Reading the interface of a minibinder against a DUF2795 protein

A leucine in a loop between helices stands out at this site, offering both a hydrophobic side chain to lean on and a backbone to hydrogen-bond with. It belongs to the target, a DUF2795 domain-containing protein from Actinomycetota.

Target sequence: MAMTYNLDNVIDGLSYPASGNDIIKALEDRNFPEDFMNEFKPMIKEKNFNSADDLHGWLSDNLTTHMAGLLGGATVHDLITRAKKTA

Starting minibinder: SPLEEFVEDIIDFIREQGRRAGRSGPRVRFNMLVHLGMLLVLMRYLGDVDFSERAERIMRKIKSSDASAESIREIAREIVDYGEEILRRLRERR

Folding the sequences together gives this model.
């Protein structure tokens, strides 16, 4: 529940070698937040990764605090929205 | 409460990440960034801007870390401590 947008599970579920476009499509299929995707797509579009560990390393080096905030914000927003519906 | 459960789930996850530190450093570092980001946004939502700056300092430490098991365990402890303080603040607001 706290991990509605679980990038780790997406990355581990891909077939490698994986292109940036493969990764983008997998995230879009899971409805990752548009503002996150707008920042993420340009960074990864022309990249290629041979393994999940390769991609995780790249993400660790390139994912910004702003982008982590966008994923966290979407998760918190979803939490609050669900709480309102069950009230 | 749903917010307390959310923070508790993050704390539990980060503790597990610390235990895995020697096996998957880059993956653990990434996961810690995302989950600390969740705590940061929650604190901003609650209007506690000064306390959210602590999360930003921890994020900088994560990004500068060498992903060693020792560094990861230290950072995981800092995130857990941050999350436990969030829980105390949430409980005080009730």
């Amino acid at each position: 529940m706290a991990m509605t947008y679980n990038l780790d599970n997406v990355i581990d579920g891909l077939s490698y070698p994986a292109s940036g476009n493969d990764i983008i499509k997998a995230l879009e299929d899971r409805n990752f937040p548009e503002d996150f995707m707008n920042e993420f797509k340009p960074m990864i579009k022309e990249k290629n990764f041979n393994s999940a560990d390769d991609l995780h390393g790249w993400l660790s080096d390139n994912l910004t605090t702003h982008m982590a905030g966008l994923l966290g914000g979407a998760t918190v927003h979803d939490l609050i929205t669900r709480a309102k519906k069950t009230a | 409460s749903p917010l307390e459960e959310f923070v508790e789930d993050i704390i539990d996850f980060i503790r597990e990440q610390g235990r895995r530190a020697g096996r998957s450093g880059p993956r653990v570092r990434f996961n810690m960034l995302v989950h600390l980001g969740m705590l940061l946004v929650l604190m901003r939502y609650l209007g506690d801007v000064d306390f959210s700056e602590r999360a930003e300092r921890i994020m900088r430490k994560i990004k500068s870390s060498d992903a060693s098991a020792e560094s990861i365990r230290e950072i995981a402890r800092e995130i857990v401590d941050y999350g436990e303080e969030i829980l105390r603040r949430l409980r005080e607001r009730r």

All structures and binding changes here are computed predictions, with nothing measured at the bench.

The binder's second helix supplies most of the starting interface. Its first helix rests near target T75 and L79, and its third reaches that loop leucine, target L63. Each design alters the incumbent, meaning the best design so far.

Q: Binder M38, in the second helix, lies against target M3, G72 and T75. What does M38N do?

A: It is predicted to boost binding greatly, and the change is carried forward. Of those partners, N38 keeps only T75. Elsewhere, binder P2, F30 and L33 gain target A83, I11 and L63 respectively, while binder F6 leaves target V76. A shorter, polar side chain may let the helices settle more favorably.

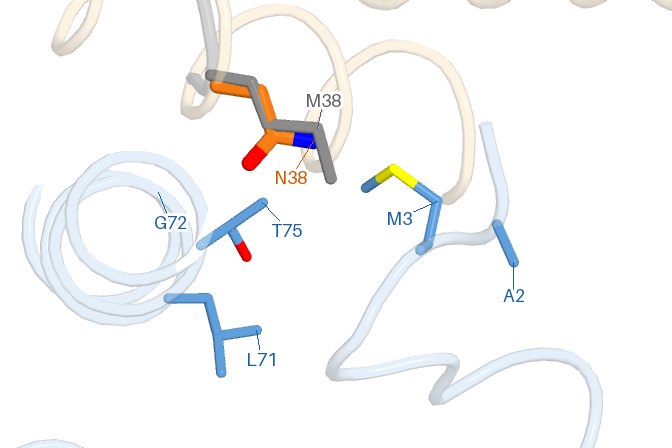
M38N beside target A2, M3, L71, G72 and T75, with the old side chain gray, the new one orange and target residues blue. These views use one predicted model apiece and draw its polar contacts as dashes; the discussion ignores those that don't recur across predictions.

Q: In the second helix, N31 hydrogen-bonds to target D8, N38 touches target T75, and L42 meets target V76. How do N31R, N38Y and L42F fare together?

A: This design is expected to be a far weaker binder. It has no reliable predicted placement on the target. All the replacements are bulkier, so crowding is plausible, but no single change can be blamed.

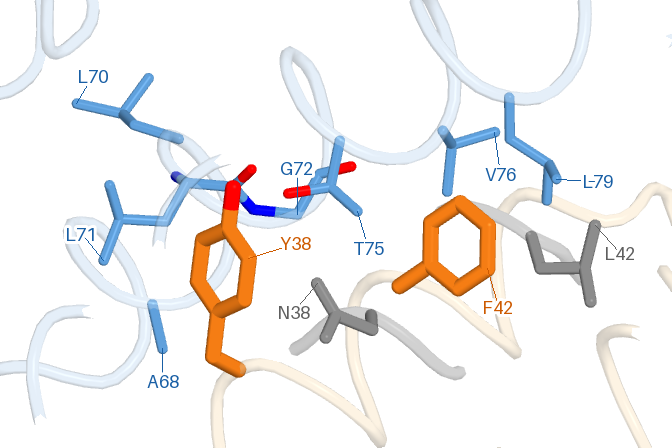
N38Y and L42F laid onto the earlier design's pose, near target A68, L70, L71, G72, T75, V76 and L79.

Q: Binder D9, in the first helix, touches target M1 and hydrogen-bonds to its backbone. What follows from D9L?

A: Predicted binding diminishes sharply. Leucine still touches M1, but its side chain cannot hydrogen-bond. Binder N31 also loses its bond to target D8, which binder F30 now touches. The polar links probably matter more here than added hydrophobic surface.

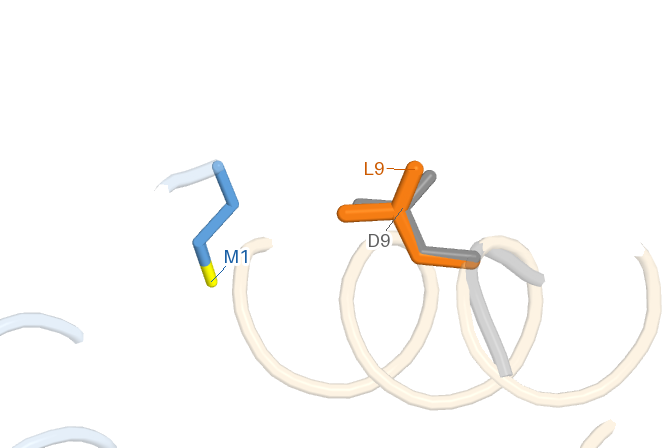
D9L next to target M1.

Q: Binder Y45, late in the second helix, rests on target I80. How does Y45D compare?

A: It is expected to be a much weaker binder. Aspartate still reaches I80, so the contacts alone do not explain the drop. A small charged group is presumably a poor substitute for an aromatic ring against a hydrophobic side chain.

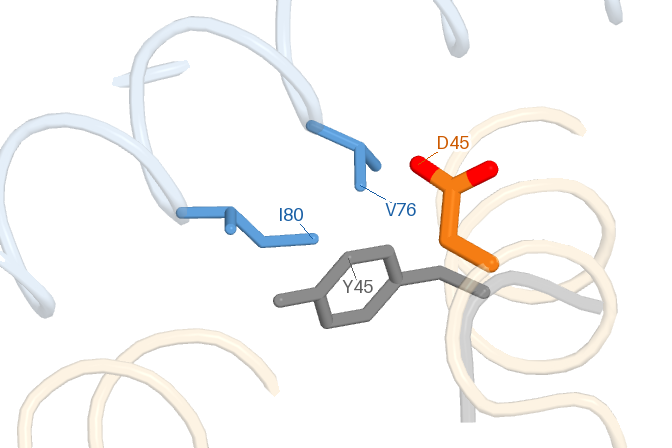
Y45D with target V76 and I80.

Q: Early in the second helix, R27 forms salt bridges with target D8 and D12 and touches H56, while R29 pairs with target D61. Binder F30 sits among target L7, I11, L59, S60 and L63. What comes of R27N, R29K and F30W?

A: Together they are predicted to diminish binding severely. No dependable bound arrangement emerges. Asparagine cannot replace arginine's charge and tryptophan may be too large for the pocket, though these effects cannot be separated from that of the lysine.

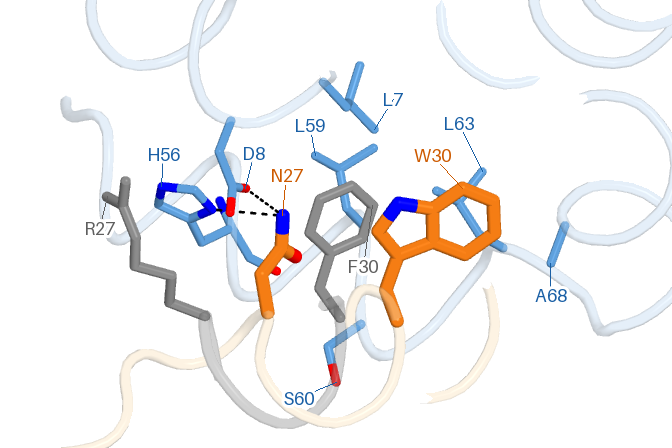
F30W and R27N among target L7, D8, H56, L59, S60, L63 and A68.

Q: Binder N38 contacts target T75. What happens with N38A?

A: A far weaker binder is expected. Alanine touches target M3 and G72 instead, and the contacts of binder P2 with target A83 and binder F30 with target I11 disappear. This partly restores the pattern seen with methionine, suggesting that asparagine contributes through its polarity or shape as well as its modest size.

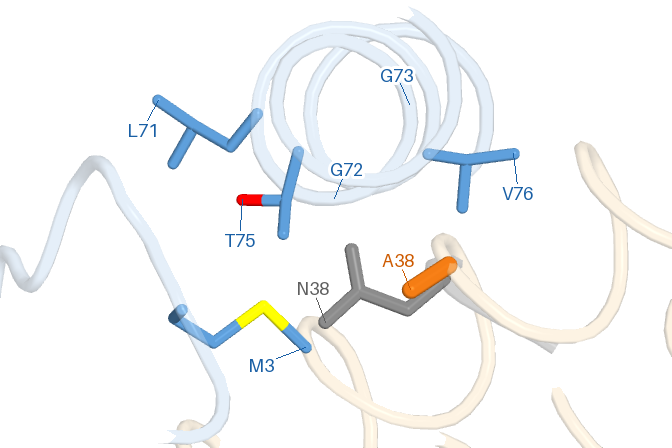
N38A near target M3, L71, G72, G73, T75 and V76.

Q: From the third helix, binder K63 hydrogen-bonds to the backbone of target D61 and L63. What is the effect of K63N?

A: The change is predicted to diminish binding greatly. The binder can no longer be placed with confidence. Lysine's long, positively charged side chain suits the carbonyls exposed where a helix ends, and asparagine probably lacks the reach.

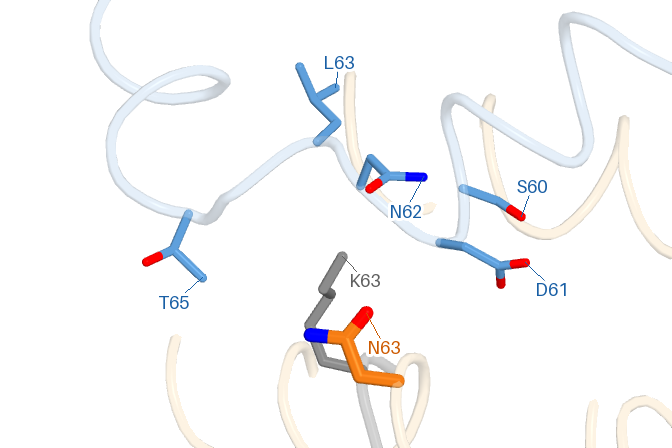
K63N beside target S60, D61, N62, L63 and T65.

Q: Binder P26, near the start of the second helix, only grazes target H56, G57 and S60. How does P26M fare?

A: This too is expected to be a much weaker binder. Methionine settles against G57, but binder N31 loses its bond to target D8 and binder N38 leaves target T75. The longer side chain may nudge the whole helix out of position.

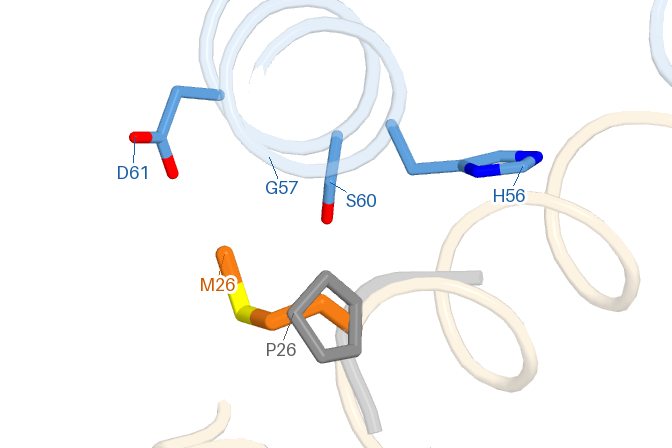
P26M with target H56, G57, S60 and D61.

Q: Binder D9 bonds to the backbone of target M1, binder F30 fills the pocket around target L7 and L59, and binder L33 leans on target L63. What do D9E, F30W and L33S do?

A: They are predicted to diminish binding steeply. There is no trustworthy complex to inspect. F30W has now appeared in two such designs, which hints at a size limit, although it is not isolated and serine also gives up hydrophobic surface.

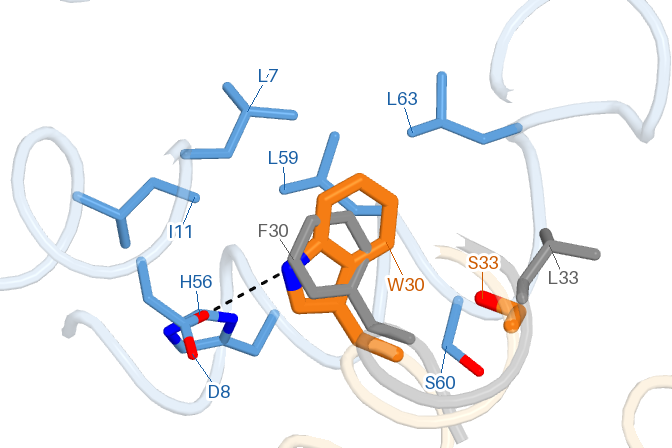
F30W and L33S among target L7, D8, I11, H56, L59, S60 and L63.

Q: In the first helix, binder F6 lies across target T75 and L79. What about F6I?

A: The expected result is a far weaker binder. Its position on the target becomes uncertain. Isoleucine is also hydrophobic, but its shorter, branched shape probably cannot cover the surface that the flat ring does.

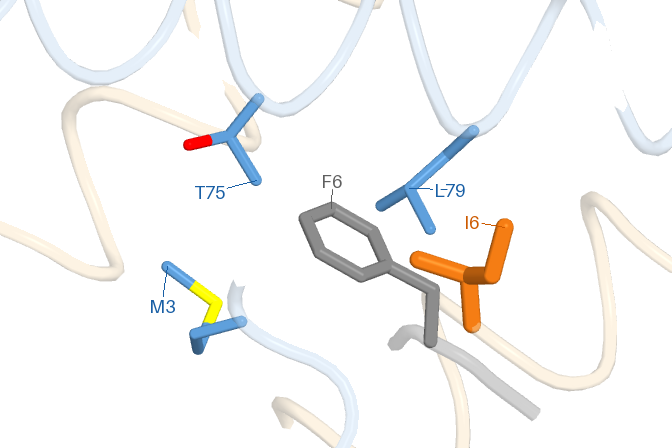
F6I near target M3, T75 and L79.

Q: Binder R27 pairs with target D8 and D12, binder L33 touches target L63, and binder H35 touches target M3. How do R27H, L33F and H35S perform?

A: Predicted binding is greatly diminished. H27 hydrogen-bonds to target D8 and H56, F33 spreads over target L63, T64, T65 and A68, and S35 hardly reaches target M3. The salt bridges from position 27 vanish, as does binder N31's bond to D8. These losses may outweigh the new contacts, though each change's share is unknown.

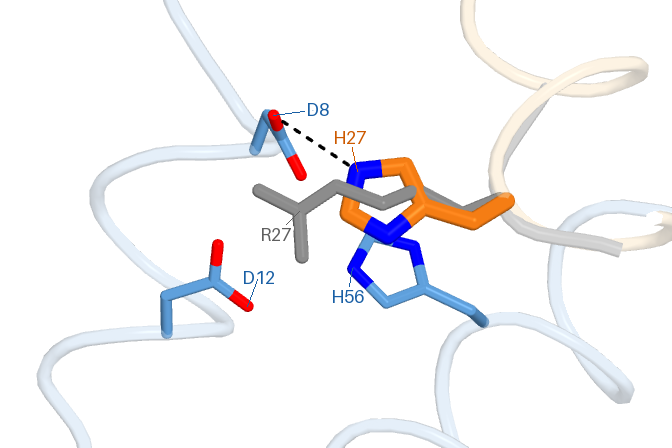
R27H facing target D8, D12 and H56.

Q: Binder F30 is surrounded by target L7, I11, L59, S60 and L63. What does F30H do alone?

A: It is predicted to boost binding, and this design becomes the incumbent. H30 hydrogen-bonds to target H56 and touches L59. Binder R29 gains a bond to the backbone of target S60, and binder P26 and V34 meet target G57 and L71 respectively. The smaller ring may allow closer seating, perhaps helped by its hydrogen bond.

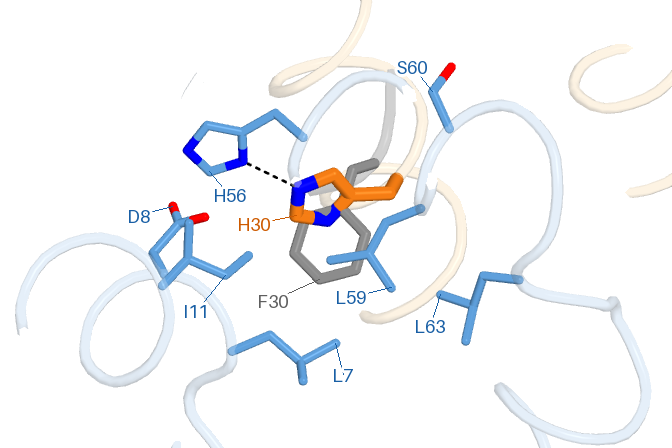
F30H among target L7, D8, I11, H56, L59, S60 and L63.

Q: Binder M59, in the third helix, contacts target T65. What results from M59W?

A: A much weaker binder is predicted. Tryptophan covers target L63, T64, T65 and A68, but binder L33 loses L63 and binder R29 loses its bond to the backbone of target S60. The large ring seems to win its contacts at its neighbors' expense.

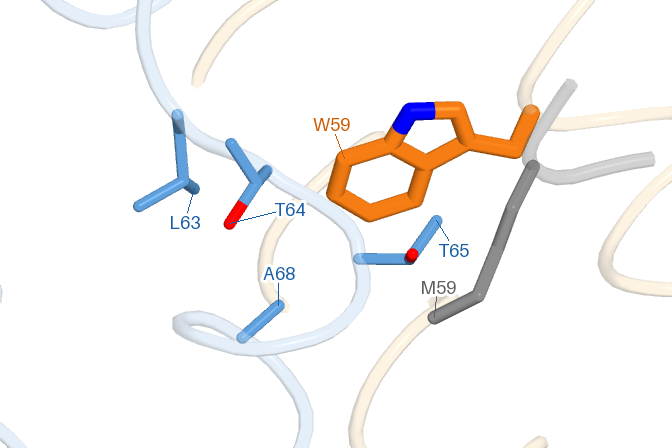
M59W against target L63, T64, T65 and A68.

Q: In the first helix, L3 rests on target L79, and D9 now only brushes target M1. Binder R29 hydrogen-bonds to target S60. What follows from L3Q, D9G and R29W?

A: The combination is predicted to diminish binding. Q3 and W29 scarcely reach the former partners, and G9 has no stable contact. Binder R27 trades target D8 for D53, while binder P26 gains a backbone bond to target S60. Lost hydrophobic contact, lost bonds from R29 and glycine's flexibility could each contribute.

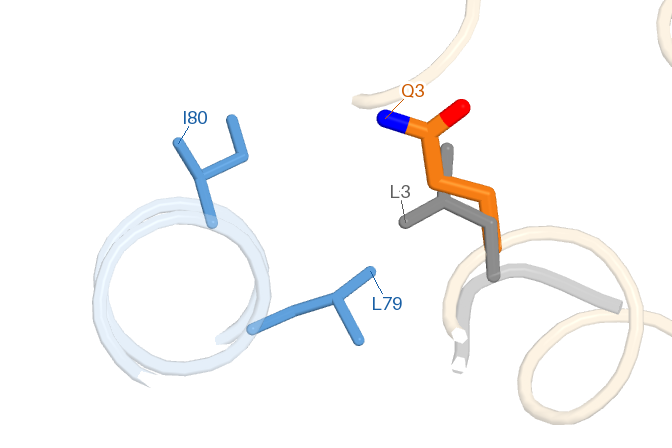
L3Q beside target L79 and I80.

Q: Binder P2 touches target A83, binder L3 touches target L79, and binder H30 bonds to target H56 while touching L59. How do P2L, L3I and H30L fare?

A: This design is expected to be a stronger binder and takes over as incumbent. L2 reaches target R82 and A83, I3 spans target L79 and I80, and L30 nestles among target L7, L59, S60 and L63. Binder R29 regains its salt bridge with target D61. Broader nonpolar contact is a likely reason, though the credit cannot be divided. Histidine's hydrogen bond appears dispensable in this combination, and both histidine and leucine are smaller than phenylalanine.

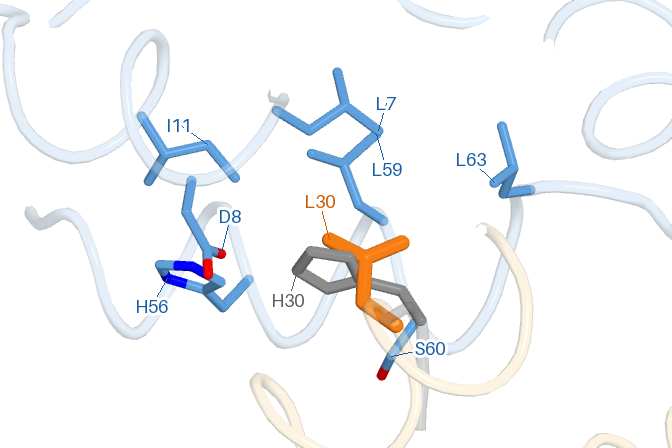
H30L among target L7, D8, I11, H56, L59, S60 and L63.

Q: Binder F13, in the first helix, makes no lasting target contact. In the second, P26 touches target H56, and V41 lies on target G69, G72, G73 and V76. What do F13I, P26A and V41A do?

A: Predicted binding is essentially unchanged, so the incumbent stays. I13 remains off the interface, A26 keeps target H56, and A41 keeps target G72 and V76, which binder Y45 now also reaches. Small side chains seem acceptable at 26 and 41, although opposing effects could be cancelling.

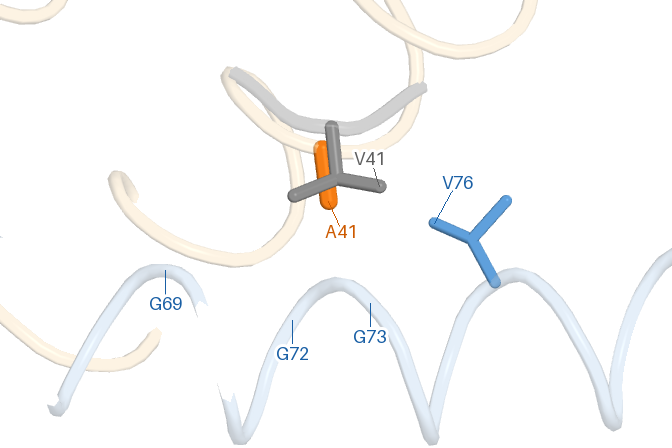
V41A over target G69, G72, G73 and V76.

The best design overall carries P2L, L3I, F30L (by way of histidine) and M38N, and is expected to be a far stronger binder than the start.

Final sequence: SLIEEFVEDIIDFIREQGRRAGRSGPRVRLNMLVHLGNLLVLMRYLGDVDFSERAERIMRKIKSSDASAESIREIAREIVDYGEEILRRLRERR

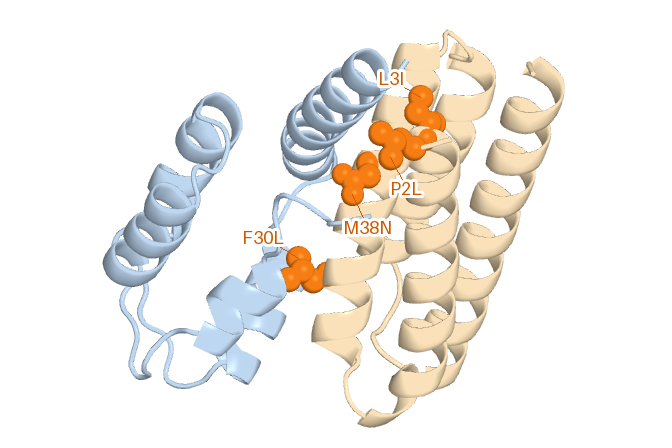
The final complex, with the target pale blue, the binder pale orange and the side chains that differ from the start as orange spheres.

The predictions favor a binder that combines polar anchors with carefully sized hydrophobic groups. The anchors are R27 against target D8 and D12, N31 at target D8, R29 at target D61, and a long lysine at 63 reaching the target backbone around L63. Beside target T75, position 38 favors asparagine over methionine or alanine, and near target M1, position 9 favors aspartate over leucine.

For hydrophobic contact, the predictions favor aromatic rings at binder 6 and 45 against target L79 and I80 respectively, with aliphatic side chains at 2 and 3 supported as part of a combined change. Binder position 30 does best with a medium-sized residue, leucine or histidine, beside target L59. The changes to avoid are added bulk at binder 26 or 59, a negative charge against target I80 and, less certainly, tryptophan at binder 30 or loss of the arginine at 27. A side chain that touches more of the target can still lower predicted binding when its neighbors lose their hold.